Antibody Fv design against endoribonuclease YbeY

The target was endoribonuclease YbeY from Actinomycetota: MTIEVTNTSGRLVPSDEITSLLTFAMGQLNLNPECDLNVGFIDDDYMTQLHIKWMDEPGSTDVLSFPMDMPENEGDVVTLGDIMISPVFAADQARVAGHSAEDEIYILATHALLHIIGYDHADSAEERVMFALQEKIVENWKNK

The starting Fv, with heavy (HC) and light (LC) chains each numbered sequentially, was: VH: QVQLQQSGTELKKPGASVKISCKATGYEIEFYWLEWIKQRPGHGLEWIGEILPVFGIINYNENFKGKATFTANTSSNTVYMQLSSLTSEDSAVYYCARIGLSASLGYWGQGTLVTVSA VL: DIVMTQSQKFMSTSVGDRVSVTCKASQNVGNFLAWYQEKPGQSPKTLIYSATKRASGVPDRFTGSASGTDFTLTITNVQSEDLAEYFCQQAYSHPRTFGGGTKLEIK

Predicted complex (target, then binder):
Amino acid sequence: MTIEVTNTSGRLVPSDEITSLLTFAMGQLNLNPECDLNVGFIDDDYMTQLHIKWMDEPGSTDVLSFPMDMPENEGDVVTLGDIMISPVFAADQARVAGHSAEDEIYILATHALLHIIGYDHADSAEERVMFALQEKIVENWKNK
Amino acid sequence: QVQLQQSGTELKKPGASVKISCKATGYEIEFYWLEWIKQRPGHGLEWIGEILPVFGIINYNENFKGKATFTANTSSNTVYMQLSSLTSEDSAVYYCARIGLSASLGYWGQGTLVTVSA
Amino acid sequence: DIVMTQSQKFMSTSVGDRVSVTCKASQNVGNFLAWYQEKPGQSPKTLIYSATKRASGVPDRFTGSASGTDFTLTITNVQSEDLAEYFCQQAYSHPRTFGGGTKLEIK
Repeated sequence: MTIEVTNTSGRLVPSDEITSLLTFAMGQLNLNPECDLNVGFIDDDYMTQLHIKWMDEPGSTDVLSFPMDMPENEGDVVTLGDIMISPVFAADQARVAGHSAEDEIYILATHALLHIIGYDHADSAEERVMFALQEKIVENWKNK
Repeated sequence: QVQLQQSGTELKKPGASVKISCKATGYEIEFYWLEWIKQRPGHGLEWIGEILPVFGIINYNENFKGKATFTANTSSNTVYMQLSSLTSEDSAVYYCARIGLSASLGYWGQGTLVTVSA
Repeated sequence: DIVMTQSQKFMSTSVGDRVSVTCKASQNVGNFLAWYQEKPGQSPKTLIYSATKRASGVPDRFTGSASGTDFTLTITNVQSEDLAEYFCQQAYSHPRTFGGGTKLEIK
């Protein structure tokens, strides 16, 4: 199994769907499907600790990504990194947006994978490219 | 065409309980916040609480803790609210509502009248 | 709890008029303010979200505005079908709270 999902959040989470989505996303991004990726669903207190420690920012957030290795050649098998998601924070975001909480989680996971492989949103042009790509991946996955 | 269809009028005696259903069509209840609202003449509208089934999150207004209990059956696409230990103060119309934009209540059920009398 | 105050409980107007329903929050709620319309015999319906944005299908004669903690629903060219009770509601913090309502009568 190339994608490991763990859940210490104390909430129900869509682990099988996340595994399916990220496997699909790796294929869309030309990553070897044998690359390792770890996904942790964590509680909001732990997310707050990680957010302060690694980003020097107060409060919780929806997702954090921790890149590890990048493939040097298209067929390489590496450990891509870790994704941490707060389902409680994501639920609050879904309330504000009026969106499906499930869709919020799907977008967050895909967003984190794009960050791990080097996408960024430091300016508005990069942001538009990244957000367009993550929306396309999730939409195509739902329609496969 | 999001629609919320609630169960019908209830006439209850003090001390009984009642379970109100809210059946959704046009979306899956598992994935959206669903809210419960109490409307009593002269007392306006009160937020009872909310449920998000996909994450198992339930939040109650403190005024309704121990009074209201939310459950969901995702295979029937139905959310339930049970009211326990009924008193005359529980006589009201009860609405379910699905979340809308900017945390507003975007889609409302038709309401369920509960009357508690001896 | 955040108290939402609608100081006028009853208002009377005529077809074609302009009327303003007011709502005051006891503290800053940002733009997390909604307006609902409850017509006789019907469940509430969302008119305005985000303090100023009209919900889908709501006529443009309904306008939301905000100044600090003061919120206003303005109805221009009032129609007979606007006979309803109007509620504001804050969605900034739990518990969600509603104004006491304003009943609009049409002469």

All structures and binding effects described here were computed by a prediction model, and none was measured in a laboratory.

Round 1. With HC F31→S and LC R96→M, the Fv was predicted to bind far better than the starting design, which could not be placed reliably on the target. HC S31, in CDR-H1, made a backbone-to-backbone hydrogen bond with target A101 and also hydrogen-bonded to target E102. LC M96, in CDR-L3, only grazed target R95. A small polar serine may have let the loop approach more closely than phenylalanine allowed, and removing the LC arginine may have relieved repulsion near target R95. The mutations came together, so neither could be credited alone. Both were carried forward as the running best.

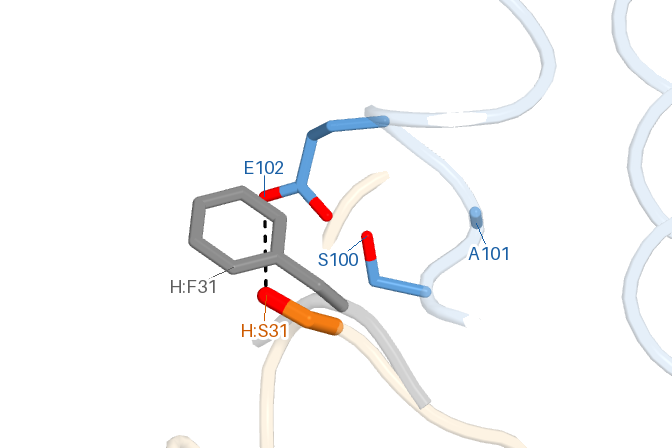
HC F31→S is shown with the old side chain in gray, the new one in orange, and target S100, A101 and E102 in blue. In every panel, a dashed line is a polar contact in that particular model; the text follows the consensus of the predictions, so the two can differ.

Round 2. HC E50→L and HC L52→H, both in CDR-H2, were predicted to impair binding severely. In the running best, HC E50 formed a salt bridge with target R95, and HC L52 rested against target A91 and A101. The variant had no dependable binding position. Leucine could not pair with the arginine's charge, and a polar histidine ring probably suited the alanine methyl groups poorly, but the share of each was unresolved. Neither was kept.

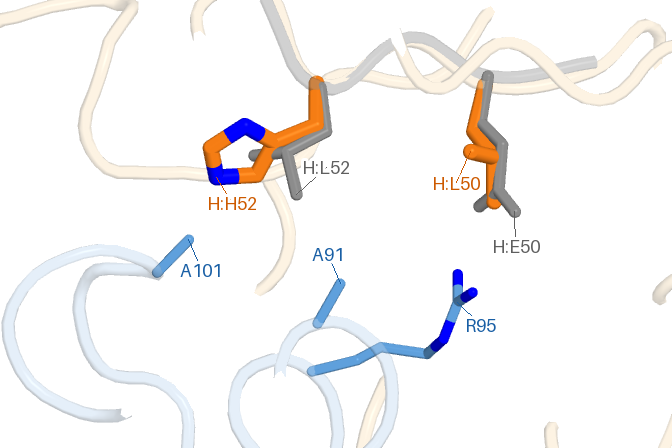
HC E50→L and HC L52→H are overlaid on the earlier design's pose, beside target A91, R95 and A101.

Round 3. After HC Y32→L and HC W33→Q in CDR-H1, predicted affinity fell sharply. HC Y32 had lain against target H99 and S100. HC W33 had pressed on target A91 and R95 while hydrogen-bonding to the backbone of that alanine. With both aromatic rings gone, the Fv's placement became uncertain. Their broad, flat faces probably supplied packing that the smaller replacements could not, although either mutation might have caused most of the loss. The running best was unchanged.

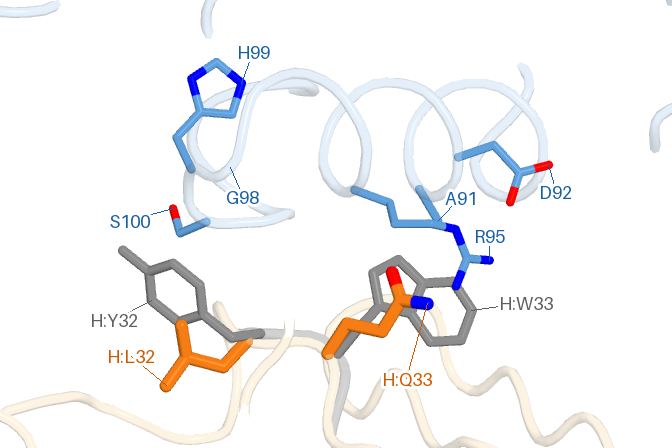
HC Y32→L and HC W33→Q are overlaid on the earlier design's pose, near target A91, R95, H99 and S100.

Round 4. HC I29→V, in CDR-H1, was predicted to improve binding. Neither residue made a lasting contact with the target, so the contacts did not explain the gain. Valine kept the branched, hydrophobic character of isoleucine with one carbon fewer, which may have adjusted how the loop sat on its own domain. The mutation joined the running best.

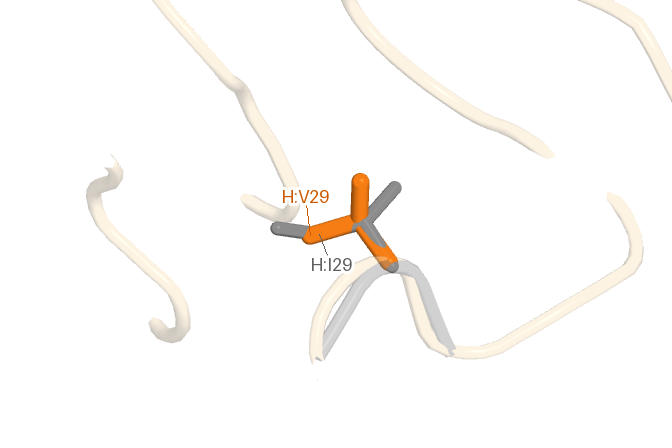
HC I29→V is shown, with no target residue close enough to draw.

Round 5. With HC P53→A in CDR-H2, predicted affinity rose. Proline and alanine alike only brushed target L12, leaving no new contact to account for the result. Proline restricts the backbone, and replacing it may have helped the neighbouring HC L52 and HC F55 settle against the target. HC A53 was carried forward in the running best.

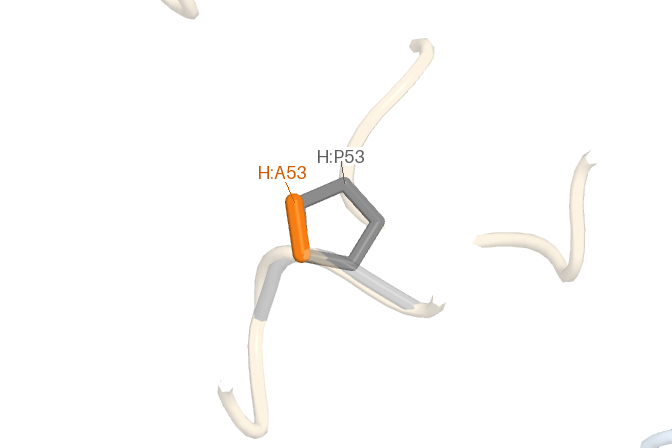
HC P53→A appears without target residues, as none lay near enough to draw.

Round 6. The variant carrying HC F55→R, in CDR-H2, was predicted to bind far worse. The phenylalanine had nestled against a hydrophobic patch formed by target P87, A91, A101 and I105. Arginine preserved the main-chain hydrogen bond with target L12 but lost that packing, and HC I57 also lost its contact with target V88. A flexible, charged side chain was probably a poor match for this nonpolar surface, and the backbone bond alone appeared insufficient. The mutation was dropped.

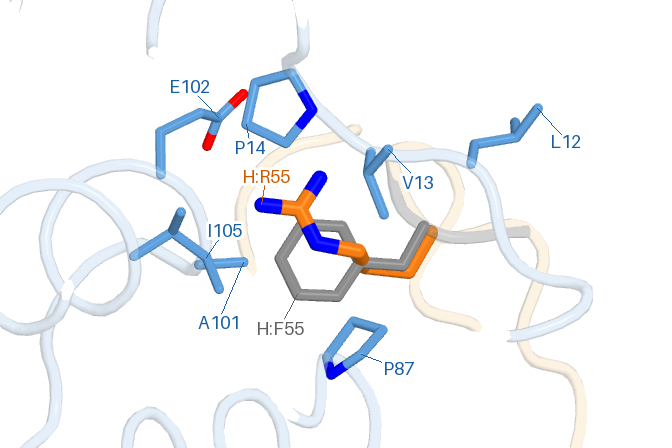
HC F55→R is shown among target L12, P14, P87, A101, E102 and I105.

Round 7. HC L52→M together with HC F55→Q brought a steep fall in predicted affinity. Both original CDR-H2 residues had touched target A91 and A101, with HC F55 also reaching target P87 and I105 and bonding to the backbone of target L12. No reliable complex emerged for the variant. Polar glutamine plausibly failed to cover the patch, much as arginine had, while the effect of methionine could not be separated out. The running best stood.

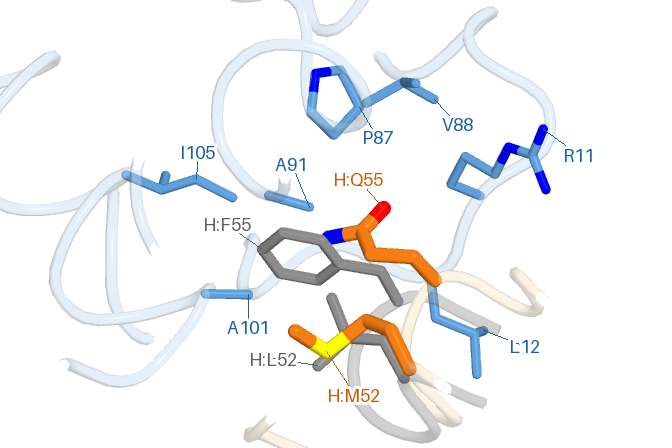
HC L52→M and HC F55→Q are shown with target R11, L12, P87, V88, A91, A101 and I105.

Round 8. LC V29→I, in CDR-L1, left predicted affinity about the same. This position had no persistent contact with the target before or after. A conservative change in a side chain outside the interface was apparently tolerated, but it offered no clear advantage, and the running best retained LC V29.

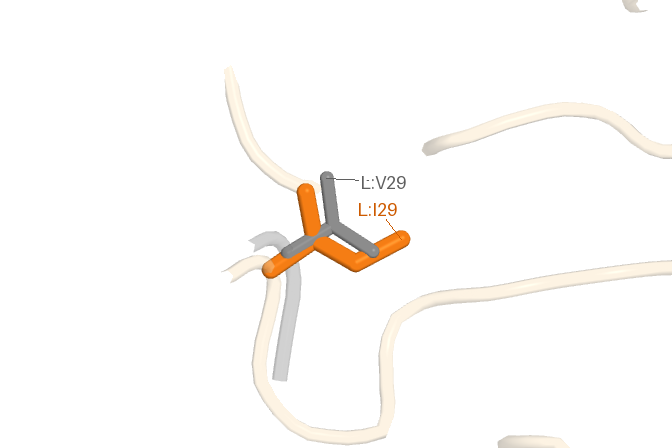
LC V29→I is shown, with no target residue within drawing distance.

Round 9. HC L52→I, in CDR-H2, was predicted to impair binding greatly. Leucine had packed against both target A91 and A101, whereas isoleucine kept only the contact with target A101. The two side chains have the same size and similar hydrophobicity, so shape was the likely cause. Isoleucine branches next to the backbone, while leucine branches one carbon farther out, where it could apparently span both alanines. HC L52 stayed.

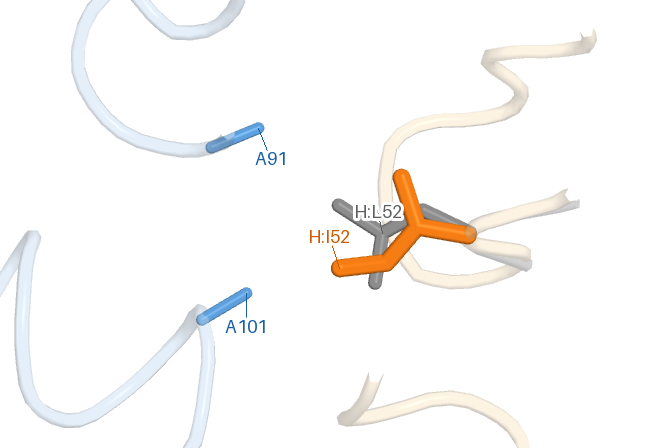
HC L52→I is shown beside target A91 and A101.

Round 10. When HC L52→R in CDR-H2 was combined with HC I99→V in CDR-H3, the Fv was predicted to bind far worse. HC L52 had covered target A91 and A101, and HC I99 had leaned on target R95. The variant could not be positioned with confidence. Arginine would have brought bulk and positive charge to a nonpolar spot near the target's own arginine, and valine may have been too short to maintain the packing. These explanations were not tested separately, and both mutations were discarded.

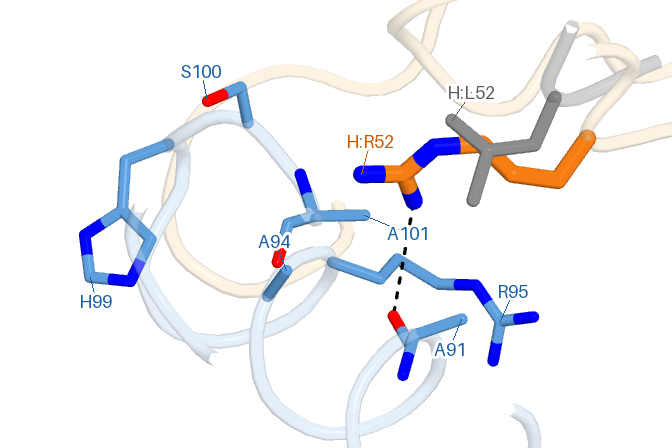
HC L52→R is shown with target A91, A94, R95, H99, S100 and A101.

Round 11. With HC W33→Y in CDR-H1 and HC F55→E in CDR-H2, predicted affinity fell by a large margin. The tryptophan had engaged target A91 and R95, and the phenylalanine had covered target P87, A91, A101 and I105. The variant had no trustworthy binding geometry. Burying a carboxylate on that patch would be costly, in keeping with the other polar replacements of HC F55. Whether tyrosine alone could stand in for tryptophan remained open. Neither mutation was adopted.

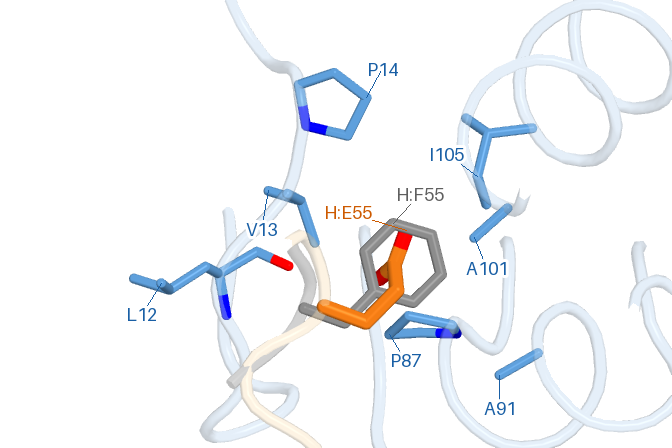
HC F55→E is overlaid on the earlier design's pose, among target L12, P14, P87, A91, A101 and I105.

Round 12. HC A103→Q, in CDR-H3, was predicted to make binding much worse. Alanine had packed against target R95 and formed a backbone-to-backbone hydrogen bond with it. Glutamine still touched target R95 and added packing against target V96, but the hydrogen bond disappeared. The longer side chain may have shifted the loop out of bonding position, a loss that the added contact apparently did not repay. The running best kept HC A103.

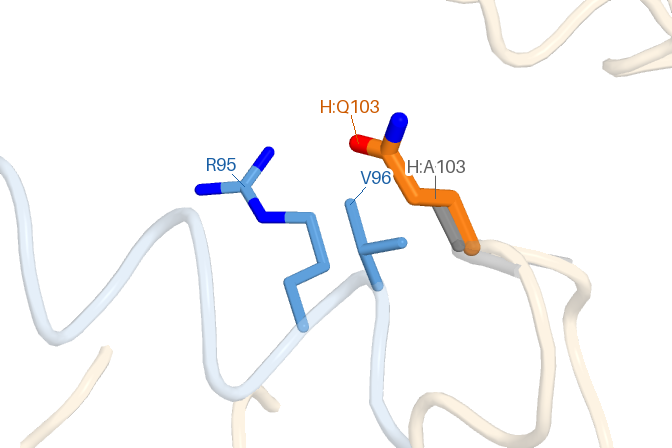
HC A103→Q is shown next to target R95 and V96.

Round 13. The Fv with HC W33→M, in CDR-H1, was predicted to bind worse. Methionine maintained contact with target R95 but lost both the packing against target A91 and the hydrogen bond to its backbone. A flexible hydrophobic chain seemed able to do part of the tryptophan's job, though it lacked the indole's breadth and its NH donor. The mutation was not retained.

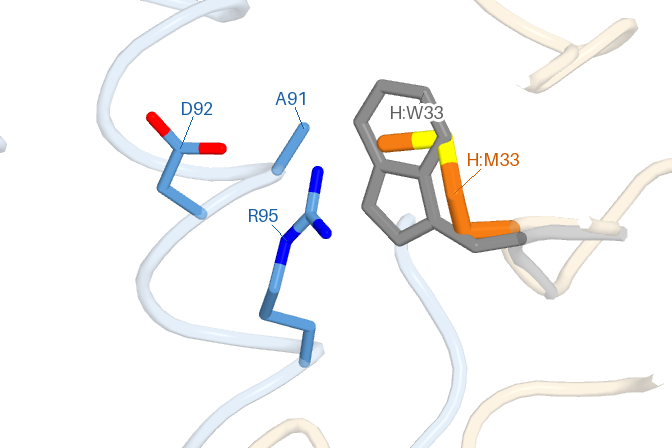
HC W33→M is shown with target A91, D92 and R95.

Round 14. HC L52→V, in CDR-H2, lowered predicted affinity sharply. Where leucine had sat firmly against target A91 and A101, the shorter valine only skimmed them. The salt bridge between HC E35 and target R95 was lost as well, suggesting that a poor fit here disturbed the neighbouring interface. As with isoleucine, a hydrophobic side chain branched next to the backbone appeared unable to reproduce leucine's reach. The running best remained as it was.

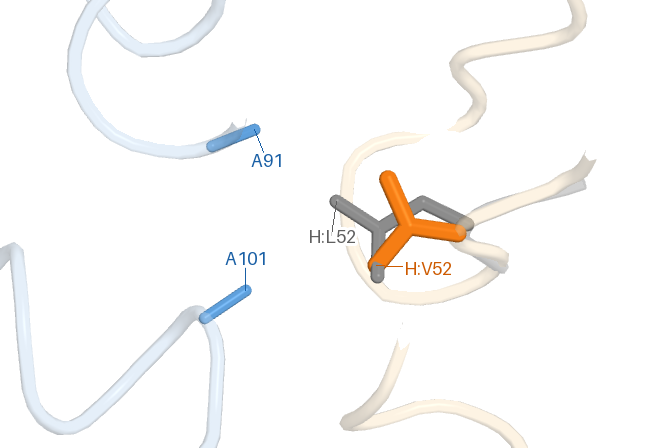
HC L52→V is shown beside target A91 and A101.

The best design overall was the one reached in round 5, carrying HC I29→V, HC F31→S, HC P53→A and LC R96→M. It was predicted to bind far better than the starting Fv, and its interface was modelled with confidence.

Its sequence was: VH: QVQLQQSGTELKKPGASVKISCKATGYEVESYWLEWIKQRPGHGLEWIGEILAVFGIINYNENFKGKATFTANTSSNTVYMQLSSLTSEDSAVYYCARIGLSASLGYWGQGTLVTVSA VL: DIVMTQSQKFMSTSVGDRVSVTCKASQNVGNFLAWYQEKPGQSPKTLIYSATKRASGVPDRFTGSASGTDFTLTITNVQSEDLAEYFCQQAYSHPMTFGGGTKLEIK

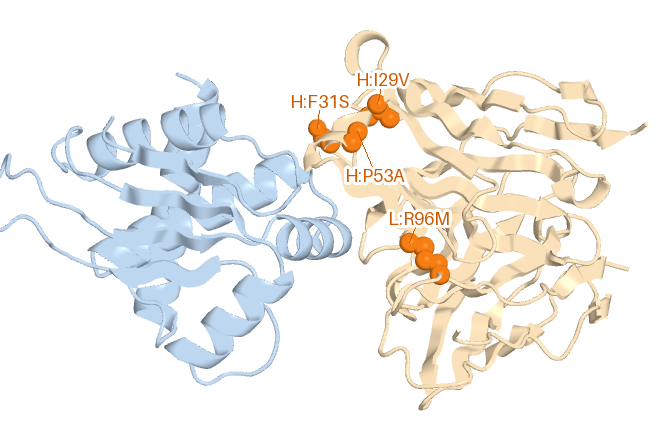
The whole final complex is shown with the target in pale blue, the Fv in pale orange, and the side chains that differ from the start as orange spheres.

Against this target, the predictions favored an interface carried mainly by the HC and built around two adjoining features. The first was the hydrophobic patch of target P87, A91, A101 and I105, which was best served by an aromatic phenylalanine at HC 55 and by leucine at HC 52. Even isoleucine or valine in place of that leucine was predicted to be very costly. Alongside them, HC I57 lay against target R11 and V88, while the backbones of HC F55 and HC G56 bonded to target L12 and R11, respectively.

The second feature was target R95. Acidic HC E35 and HC E50 met its charge, and HC W33, HC I99 and HC A103 packed around it. Tryptophan was favored at HC 33, probably because it combined this packing with a hydrogen bond to target A91. Nearby, HC Y32 covered target H99 and S100, and LC F32 rested on target V96.

The predictions also favored small side chains where the two backbones met: alanine at HC 103 and serine at HC 31, although the serine was tested only together with removal of the positive charge at LC 96. Valine at HC 29 and alanine at HC 53 improved predicted binding with little or no target contact. The changes to avoid, on this computed evidence, were charged or polar residues over the hydrophobic patch, a different shape at HC 52, loss of the indole at HC 33, and added bulk at the expense of a backbone hydrogen bond.